# Antibody side chains against DNA polymerase V

The site on DNA polymerase V from Acidobacteriaceae posed a problem of mixed chemistry. Hydrophobic side chains lay among charged residues and exposed loop backbone, so a binder had to cover nonpolar surface while satisfying the polar groups beside it. All structures and binding changes here were computed, and none was measured in the lab.

Target sequence, possibly a single domain: METPLDLTEFLIENKAATFLMRVEGDSMKDAGIHDGDLLVVDRSAKPVNGSVVVVAVNGEYTVKRLRRGPDCVWLDPANPRYQPLRVSVGEDLHVFGVVKHAIHTMR

Starting antibody Fv: VH: QVQLQQPGAELVQPGTSVRLSCKASGYTFINSSVHWVKQRPGQGLEWIGEIATLDGYVNYNEKFKTKATLTVDKSSSTAYMQLSSLTSEDSAVYYCTRFSIVLNAFDYWGQGTLVTVSA VL: DIQMTQSPASLSASVGETVTITCRASGNDNYYLAWYQQKQGKSPQLLVYNADILLDGVPSRFSGSESGTQYSLKINSLQPEDFGSYYCQHYNNYPTTFGSGTKLELK

Computed backbone of the complex, before any changes:
């Protein structure tokens, strides 16, 4: 390695809109996001098809993968024990932010 | 049916503050957000900001960061915007609107509140 | 940072004419772009989303298109109810901005 990395510069594009969030549970384990991981979440980033997002569902924030259909949006878990959530035209659902990184502590 | 209800008009004095309301119905407000838009007479639309209903986090347009304060009351499904230190520049129609993640656009708008700051 | 240049600012036209309104975005970003119609004394109403998809119930004489960073709204065979103001709006998370607007007036 020729040059040391600045972790802030490497991980964070928009400091004012970037949040760290602790993962609870295993609904995204097949996406490499495990219980206790630290998520780097950008609240200014645009959610696109395939984005891992933090979304408000049933009065709680949860982590899902966003998948665009022709007339809906699907919020997919990465765990077969959980069911996708469909969001139709006329419904509303707030995306807290886009997950940019997951940091797994090797302890 | 999705509805965003706003009072029709507010007549206010310069130098004072006003709090505008936007009462939501017909959808799950707690999972959503509310956006606010300013339109001066004969002028275009300016985005003011967005408030997330669940945690009250606000994304402001920098232009409005000291003028507007967004809040939400989850129990009454009502969003509020307070405008401070009013001047004639603040005389405008103020809309609340909601963002659709499916359409990536503002799909429902309030009727707007006309704020008139009297001289 | 993100700018939307909308033209023309005003346009006079007769019923039956075809008109085109344009918006140009600064930079080459992945935008979600919408078009809104605002009739005198009314709230804006969504016409087109994702640059070229008509909202259900919008007449087929409206069409949206995109080429690079340029976006167009075309209205074929103008009807009396089409006169009013038109705004483009980009959504690239925050801040979102509207174009300056086009006032379409009956000649």

Antibody residues carry HC (heavy chain) or LC (light chain), and unprefixed residues are the target's. Numbering is sequential along each chain. Each step was compared with the baseline, the best design up to then.

## Step 1. LC I53Y

LC Ile53, in CDR-L2, had no steady contact. With LC I53Y, predicted affinity climbed, and this became the baseline. The tyrosine lay against Pro70, and aromatic rings pair well with proline, which may explain the gain. The pose also shifted, taking HC Asn31 from Ala56 toward Asp92.

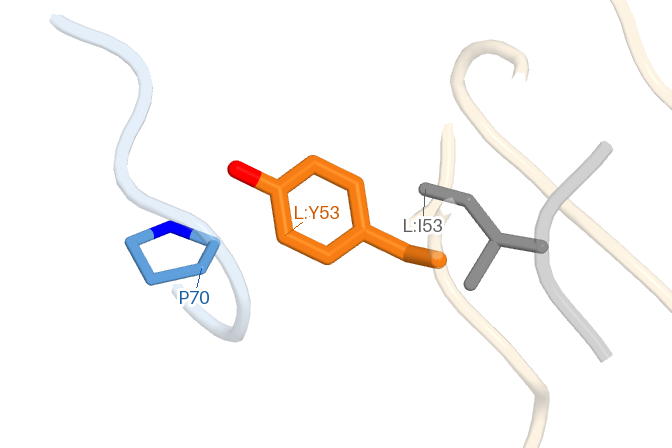
LC I53Y beside Pro70, with the old side chain gray, the new one orange and target residues blue. Here and below, any dashes link polar atoms that lie close in one sampled model; the discussion ignores those that don't recur across predictions.

## Step 2. HC S100Q

HC Ser100, in CDR-H3, hydrogen-bonded to Asp92. Predicted affinity following HC S100Q turned out lower, so serine stayed. Glutamine reached the Glu91 backbone instead, while HC Ile101 and HC Val102 lost backbone hydrogen bonds to Asp92. The longer side chain probably disturbed the loop's fit.

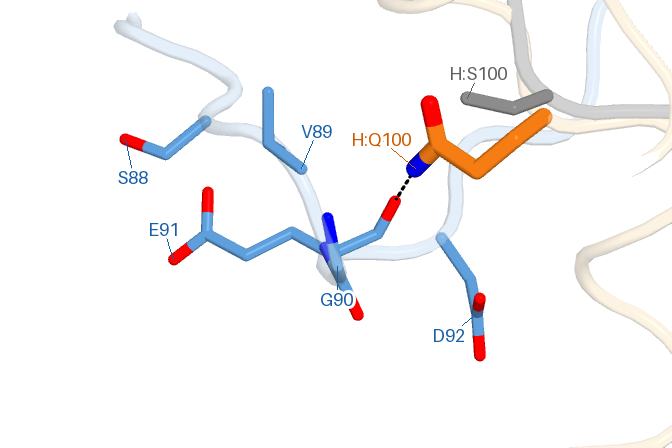
HC S100Q with the target stretch from Ser88 to Asp92.

## Step 3. HC N59Q

HC Asn59, in CDR-H2, hydrogen-bonded to the Arg43 backbone. After HC N59Q, the modelled complex held about as well as before, and the baseline stood. The longer amide kept that bond and added contact with Ser44, apparently to little effect.

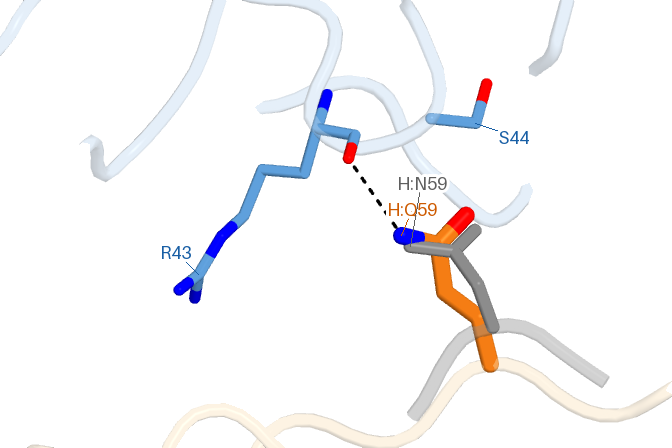
HC N59Q with Arg43 and Ser44.

## Step 4. HC L54Y

HC Leu54, in CDR-H2, rested against Tyr61 and His94. The HC L54Y variant was predicted to bind better and became the baseline. Tyrosine kept those contacts and reached Ala56, perhaps covering this ring-lined patch more fully. The gain came despite HC Ser100 losing its bond to Asp92.

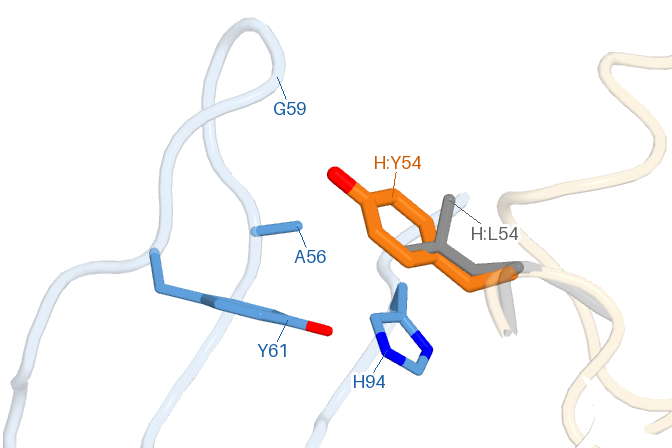
HC L54Y with Ala56, Gly59, Tyr61 and His94.

## Step 5. HC T28N

HC Thr28, in CDR-H1, only grazed Asp92. Applied to the baseline, HC T28N was neutral for predicted binding and was not kept. Its backbone hydrogen-bonded to Asp92, but such a bond at the rim may be worth little more than one to water.

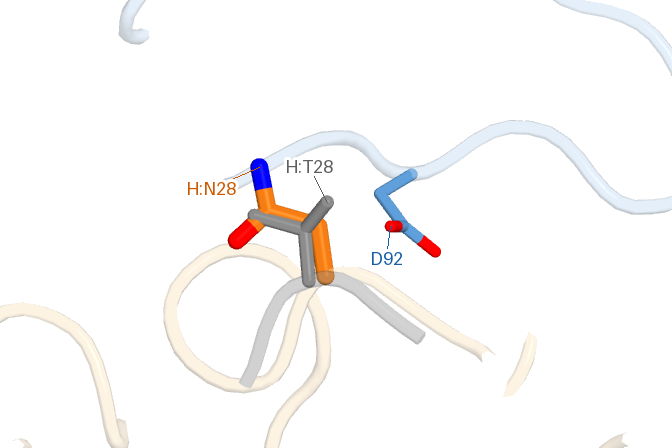
HC T28N near Asp92.

## Step 6. HC N59Q, V102N, N104E and LC N50F

HC Asn59 bonded to the Arg43 backbone, HC Asn104 leaned on Arg68, and LC Asn50 brushed Pro70. HC Val102 nestled among Cys72, Val87, Ser88 and Val89, its backbone bonded to Arg68. Benchmarked against the baseline, the combined variant ranked far lower for predicted binding and was dropped.

HC Gln59 behaved as before, HC Glu104 formed a salt bridge with Arg68, and LC Phe50 lay against that arginine. HC Asn102 bonded to the Val87 and Ser88 backbone but lost most of the valine's packing, and both HC 101 and HC 102 lost their backbone bonds to Arg68. Polarity in a hydrophobic niche was a plausible cause, though not an isolated one.

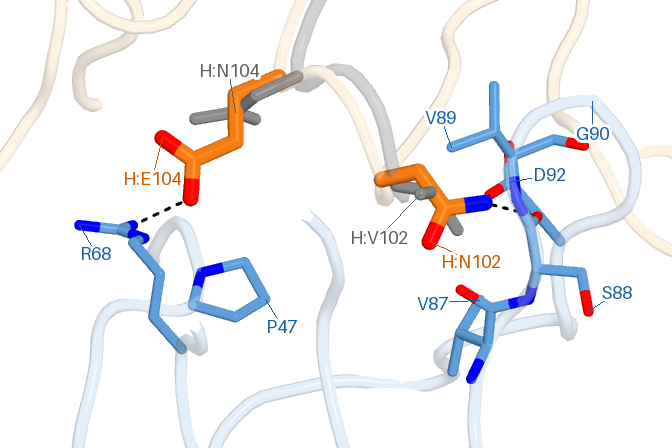
HC V102N and N104E with target residues including Arg68, Val87, Ser88 and Val89.

## Step 7. HC N59W and LC N30D, Y91Q, N93S

HC Asn59 bonded to the Arg43 backbone, LC Asn30 had no steady partner, and LC Tyr91 and LC Asn93, in CDR-L3, skimmed Lys46. Where these swaps were made, predicted affinity climbed, and all four entered the baseline.

HC Trp59 preserved the Arg43 bond, LC Asp30 remained unengaged, and LC Ser93 still only skimmed Lys46. LC Gln91 hydrogen-bonded to that lysine, and LC Thr96 came against it. Better accommodation of Lys46 may have helped, but no single swap could be credited.

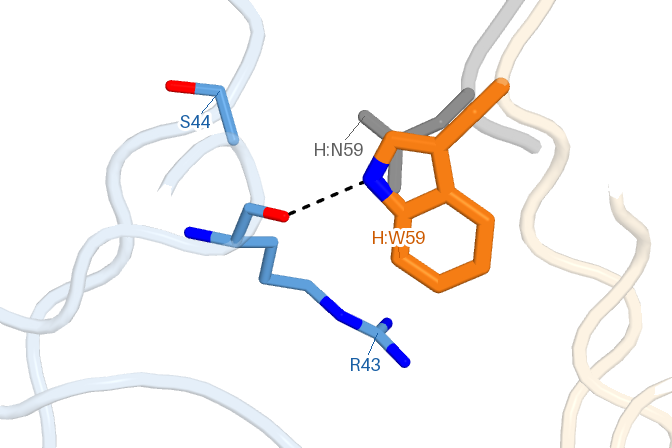
HC N59W with Arg43 and Ser44.

## Step 8. HC I101L

HC Ile101, in CDR-H3, contacted Leu93 and Val95, its backbone bonded to Arg68. Computed affinity following HC I101L was essentially unchanged, so isoleucine stayed. Leucine kept Arg68 and Val95, trading Leu93 for a backbone bond to Asp92. Either aliphatic shape seemed acceptable.

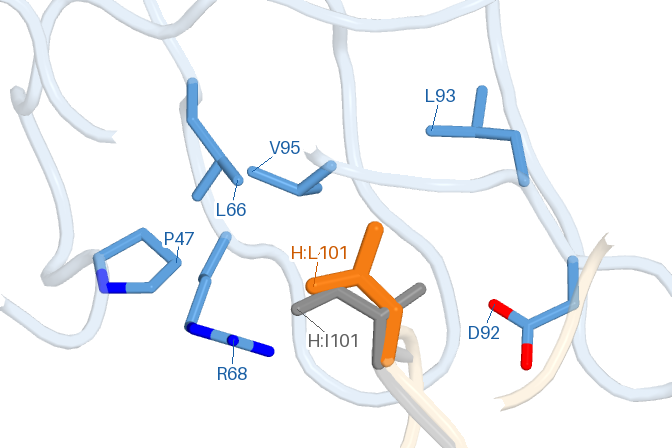
HC I101L with target residues including Arg68, Asp92, Leu93 and Val95.

## Step 9. HC Y54L

HC Tyr54 covered Ala56, Tyr61 and His94. After the reversion HC Y54L, the modelled complex was about as strong, and tyrosine was retained. Leucine gave up Ala56, while HC Ser100 regained its Asp92 bond. The ring's advantage in step 4 thus seemed to depend on the surrounding design.

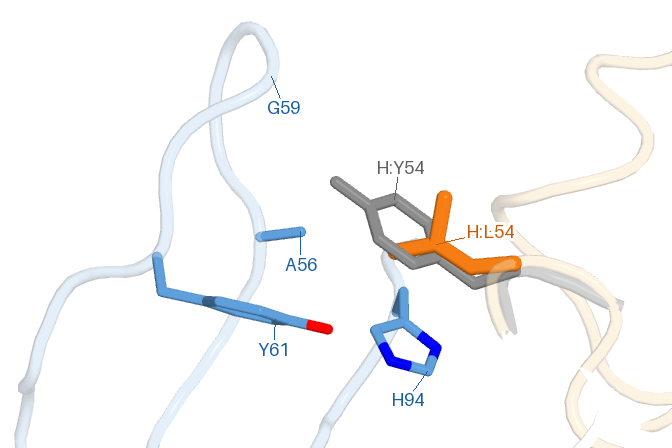
HC Y54L with Ala56, Gly59, Tyr61 and His94.

## Step 10. HC Y57M, V102T, N104D and LC Y53I

HC Tyr57 lay against Phe19 and Arg43, HC Val102 filled its niche, HC Asn104 touched Arg68, and LC Tyr53 covered Pro70. This variant was predicted to bind far worse and was discarded.

HC Met57 kept the tyrosine's partners and added Ala17, and HC Asp104 made a salt bridge with Arg68. HC Thr102 shifted toward Val73, Leu93 and the Gly90 backbone, losing its Arg68 bond, while LC Ile53 scarcely reached Pro70. Like step 6, this combined a polar HC 102 with an acidic HC 104, so either could have been responsible, as could undoing step 1.

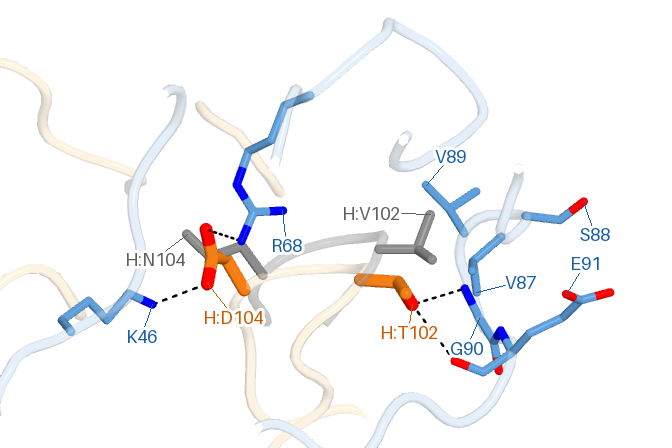
HC V102T and N104D with target residues including Arg68, Val87, Val89 and Gly90.

## Step 11. LC Y32V

LC Tyr32, in CDR-L1, contacted Val48 and Arg68 and hydrogen-bonded to the Asn49 backbone. Applied to the baseline, LC Y32V was neutral for predicted binding and was not adopted. Valine made no steady contact, so the contacts did not explain this tolerance.

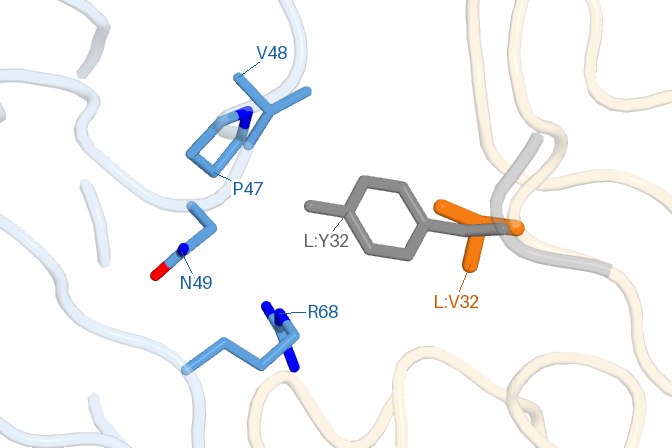
LC Y32V with Pro47, Val48, Asn49 and Arg68.

## Step 12. HC I30L, Y54D, W59I and LC Y32S

HC Ile30 grazed His94, HC Tyr54 covered the Tyr61 patch, HC Trp59 bonded to the Arg43 backbone, and LC Tyr32 touched Val48, Asn49 and Arg68. Against the baseline, the variant ranked lower for predicted binding and was set aside.

HC Leu30 still grazed His94, and LC Ser32 lost contact. HC Asp54 hydrogen-bonded to Tyr61 but surrendered the packing, and HC Ile59 could not supply the Arg43 bond. Given step 11, the changes at HC 54 and HC 59 were the likelier causes.

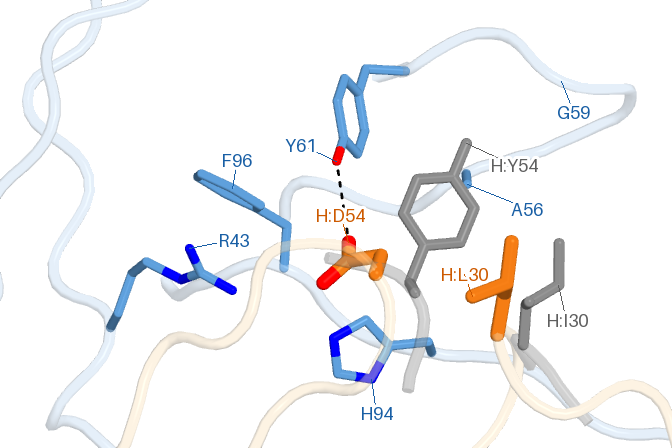
HC Y54D and I30L with target residues including Ala56, Tyr61 and His94.

## Step 13. LC Y94D

LC Tyr94, in CDR-L3, lay against Ser44 and Lys46. With LC Y94D, predicted affinity slipped, so tyrosine stayed. Aspartate found no steady partner. Lys46 paired with HC Glu50 and lost its bond to LC Gln91, and HC Trp59 let go of Arg43. The ring probably supported this corner in a way a short acid could not.

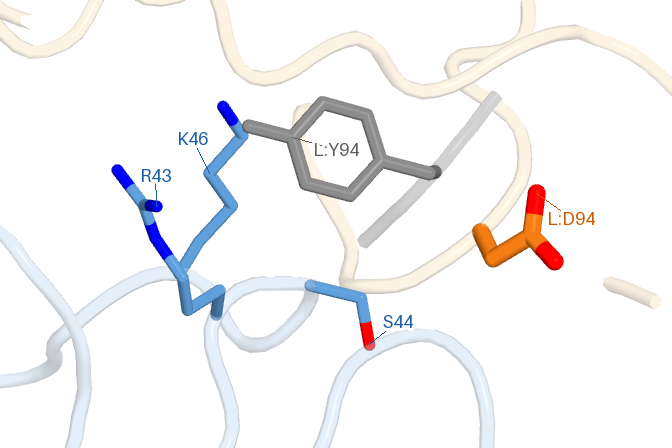
LC Y94D with Arg43, Ser44 and Lys46.

## Step 14. HC I30L

HC Ile30, in CDR-H1, made only glancing contact with His94. Predicted affinity following HC I30L alone was about the same, and the baseline stood. Leucine was equally peripheral, suggesting it had contributed little to the loss in step 12.

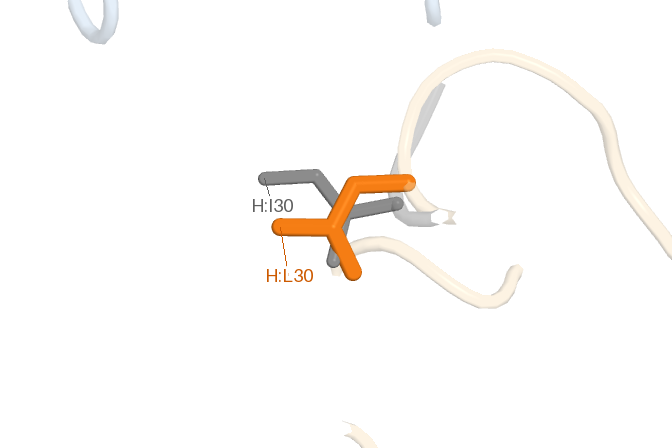
HC I30L, with no target residue close enough to be drawn.

## Step 15. LC Y49W

LC Tyr49, a framework residue, hydrogen-bonded to the Pro70 backbone. After LC Y49W, the modelled complex held about as before, and the swap was not kept. Tryptophan only brushed Pro70 and Asp71, so the hydroxyl's bond appeared dispensable.

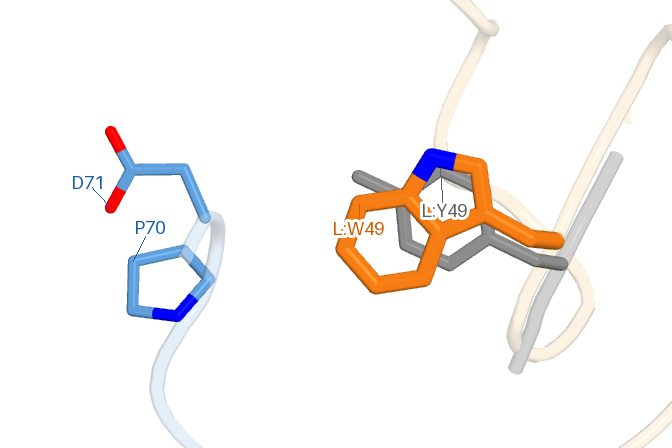
LC Y49W with Pro70 and Asp71.

## What the target wants

The best design came from step 7 and carried HC L54Y and N59W with LC N30D, I53Y, Y91Q and N93S. It ranked far above the start for predicted binding, with a confidently modelled interface.

Final design: VH: QVQLQQPGAELVQPGTSVRLSCKASGYTFINSSVHWVKQRPGQGLEWIGEIATYDGYVWYNEKFKTKATLTVDKSSSTAYMQLSSLTSEDSAVYYCTRFSIVLNAFDYWGQGTLVTVSA VL: DIQMTQSPASLSASVGETVTITCRASGNDDYYLAWYQQKQGKSPQLLVYNADYLLDGVPSRFSGSESGTQYSLKINSLQPEDFGSYYCQHQNSYPTTFGSGTKLELK

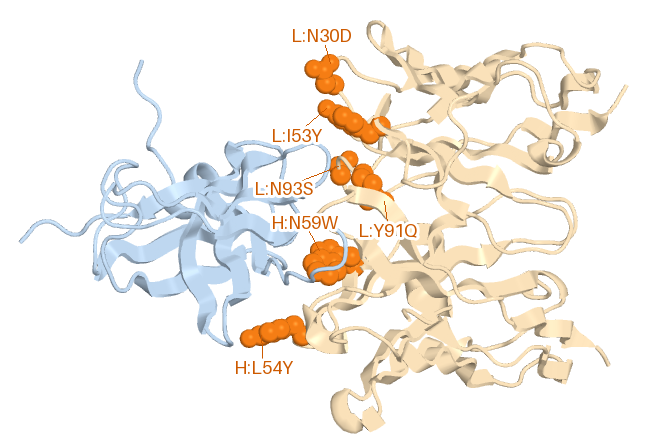
The final complex, with the target pale blue, the binder pale orange and side chains that differ from the start as orange spheres.

The predictions favored aromatic rings at LC 53, against Pro70, and LC 94, against Ser44 and Lys46, with tyrosine or leucine at HC 54 over Tyr61 and His94. The best design used aliphatic residues at HC 101 and HC 102 to meet Val95 and the Val87 niche while their backbone bonded to Arg68. It also had a hydrogen-bond donor at HC 59 for the Arg43 backbone, glutamine at LC 91 for Lys46, and HC Asp55, never varied, paired with Arg43.

The predictions disfavored glutamine in place of HC Ser100 and aspartate at LC 94. Polar residues at HC 102 and acids at HC 54 or HC 104 appeared only in lower-ranked combinations, so those warnings were less certain. Simply offering acids to this site's basic residues brought no evident reward.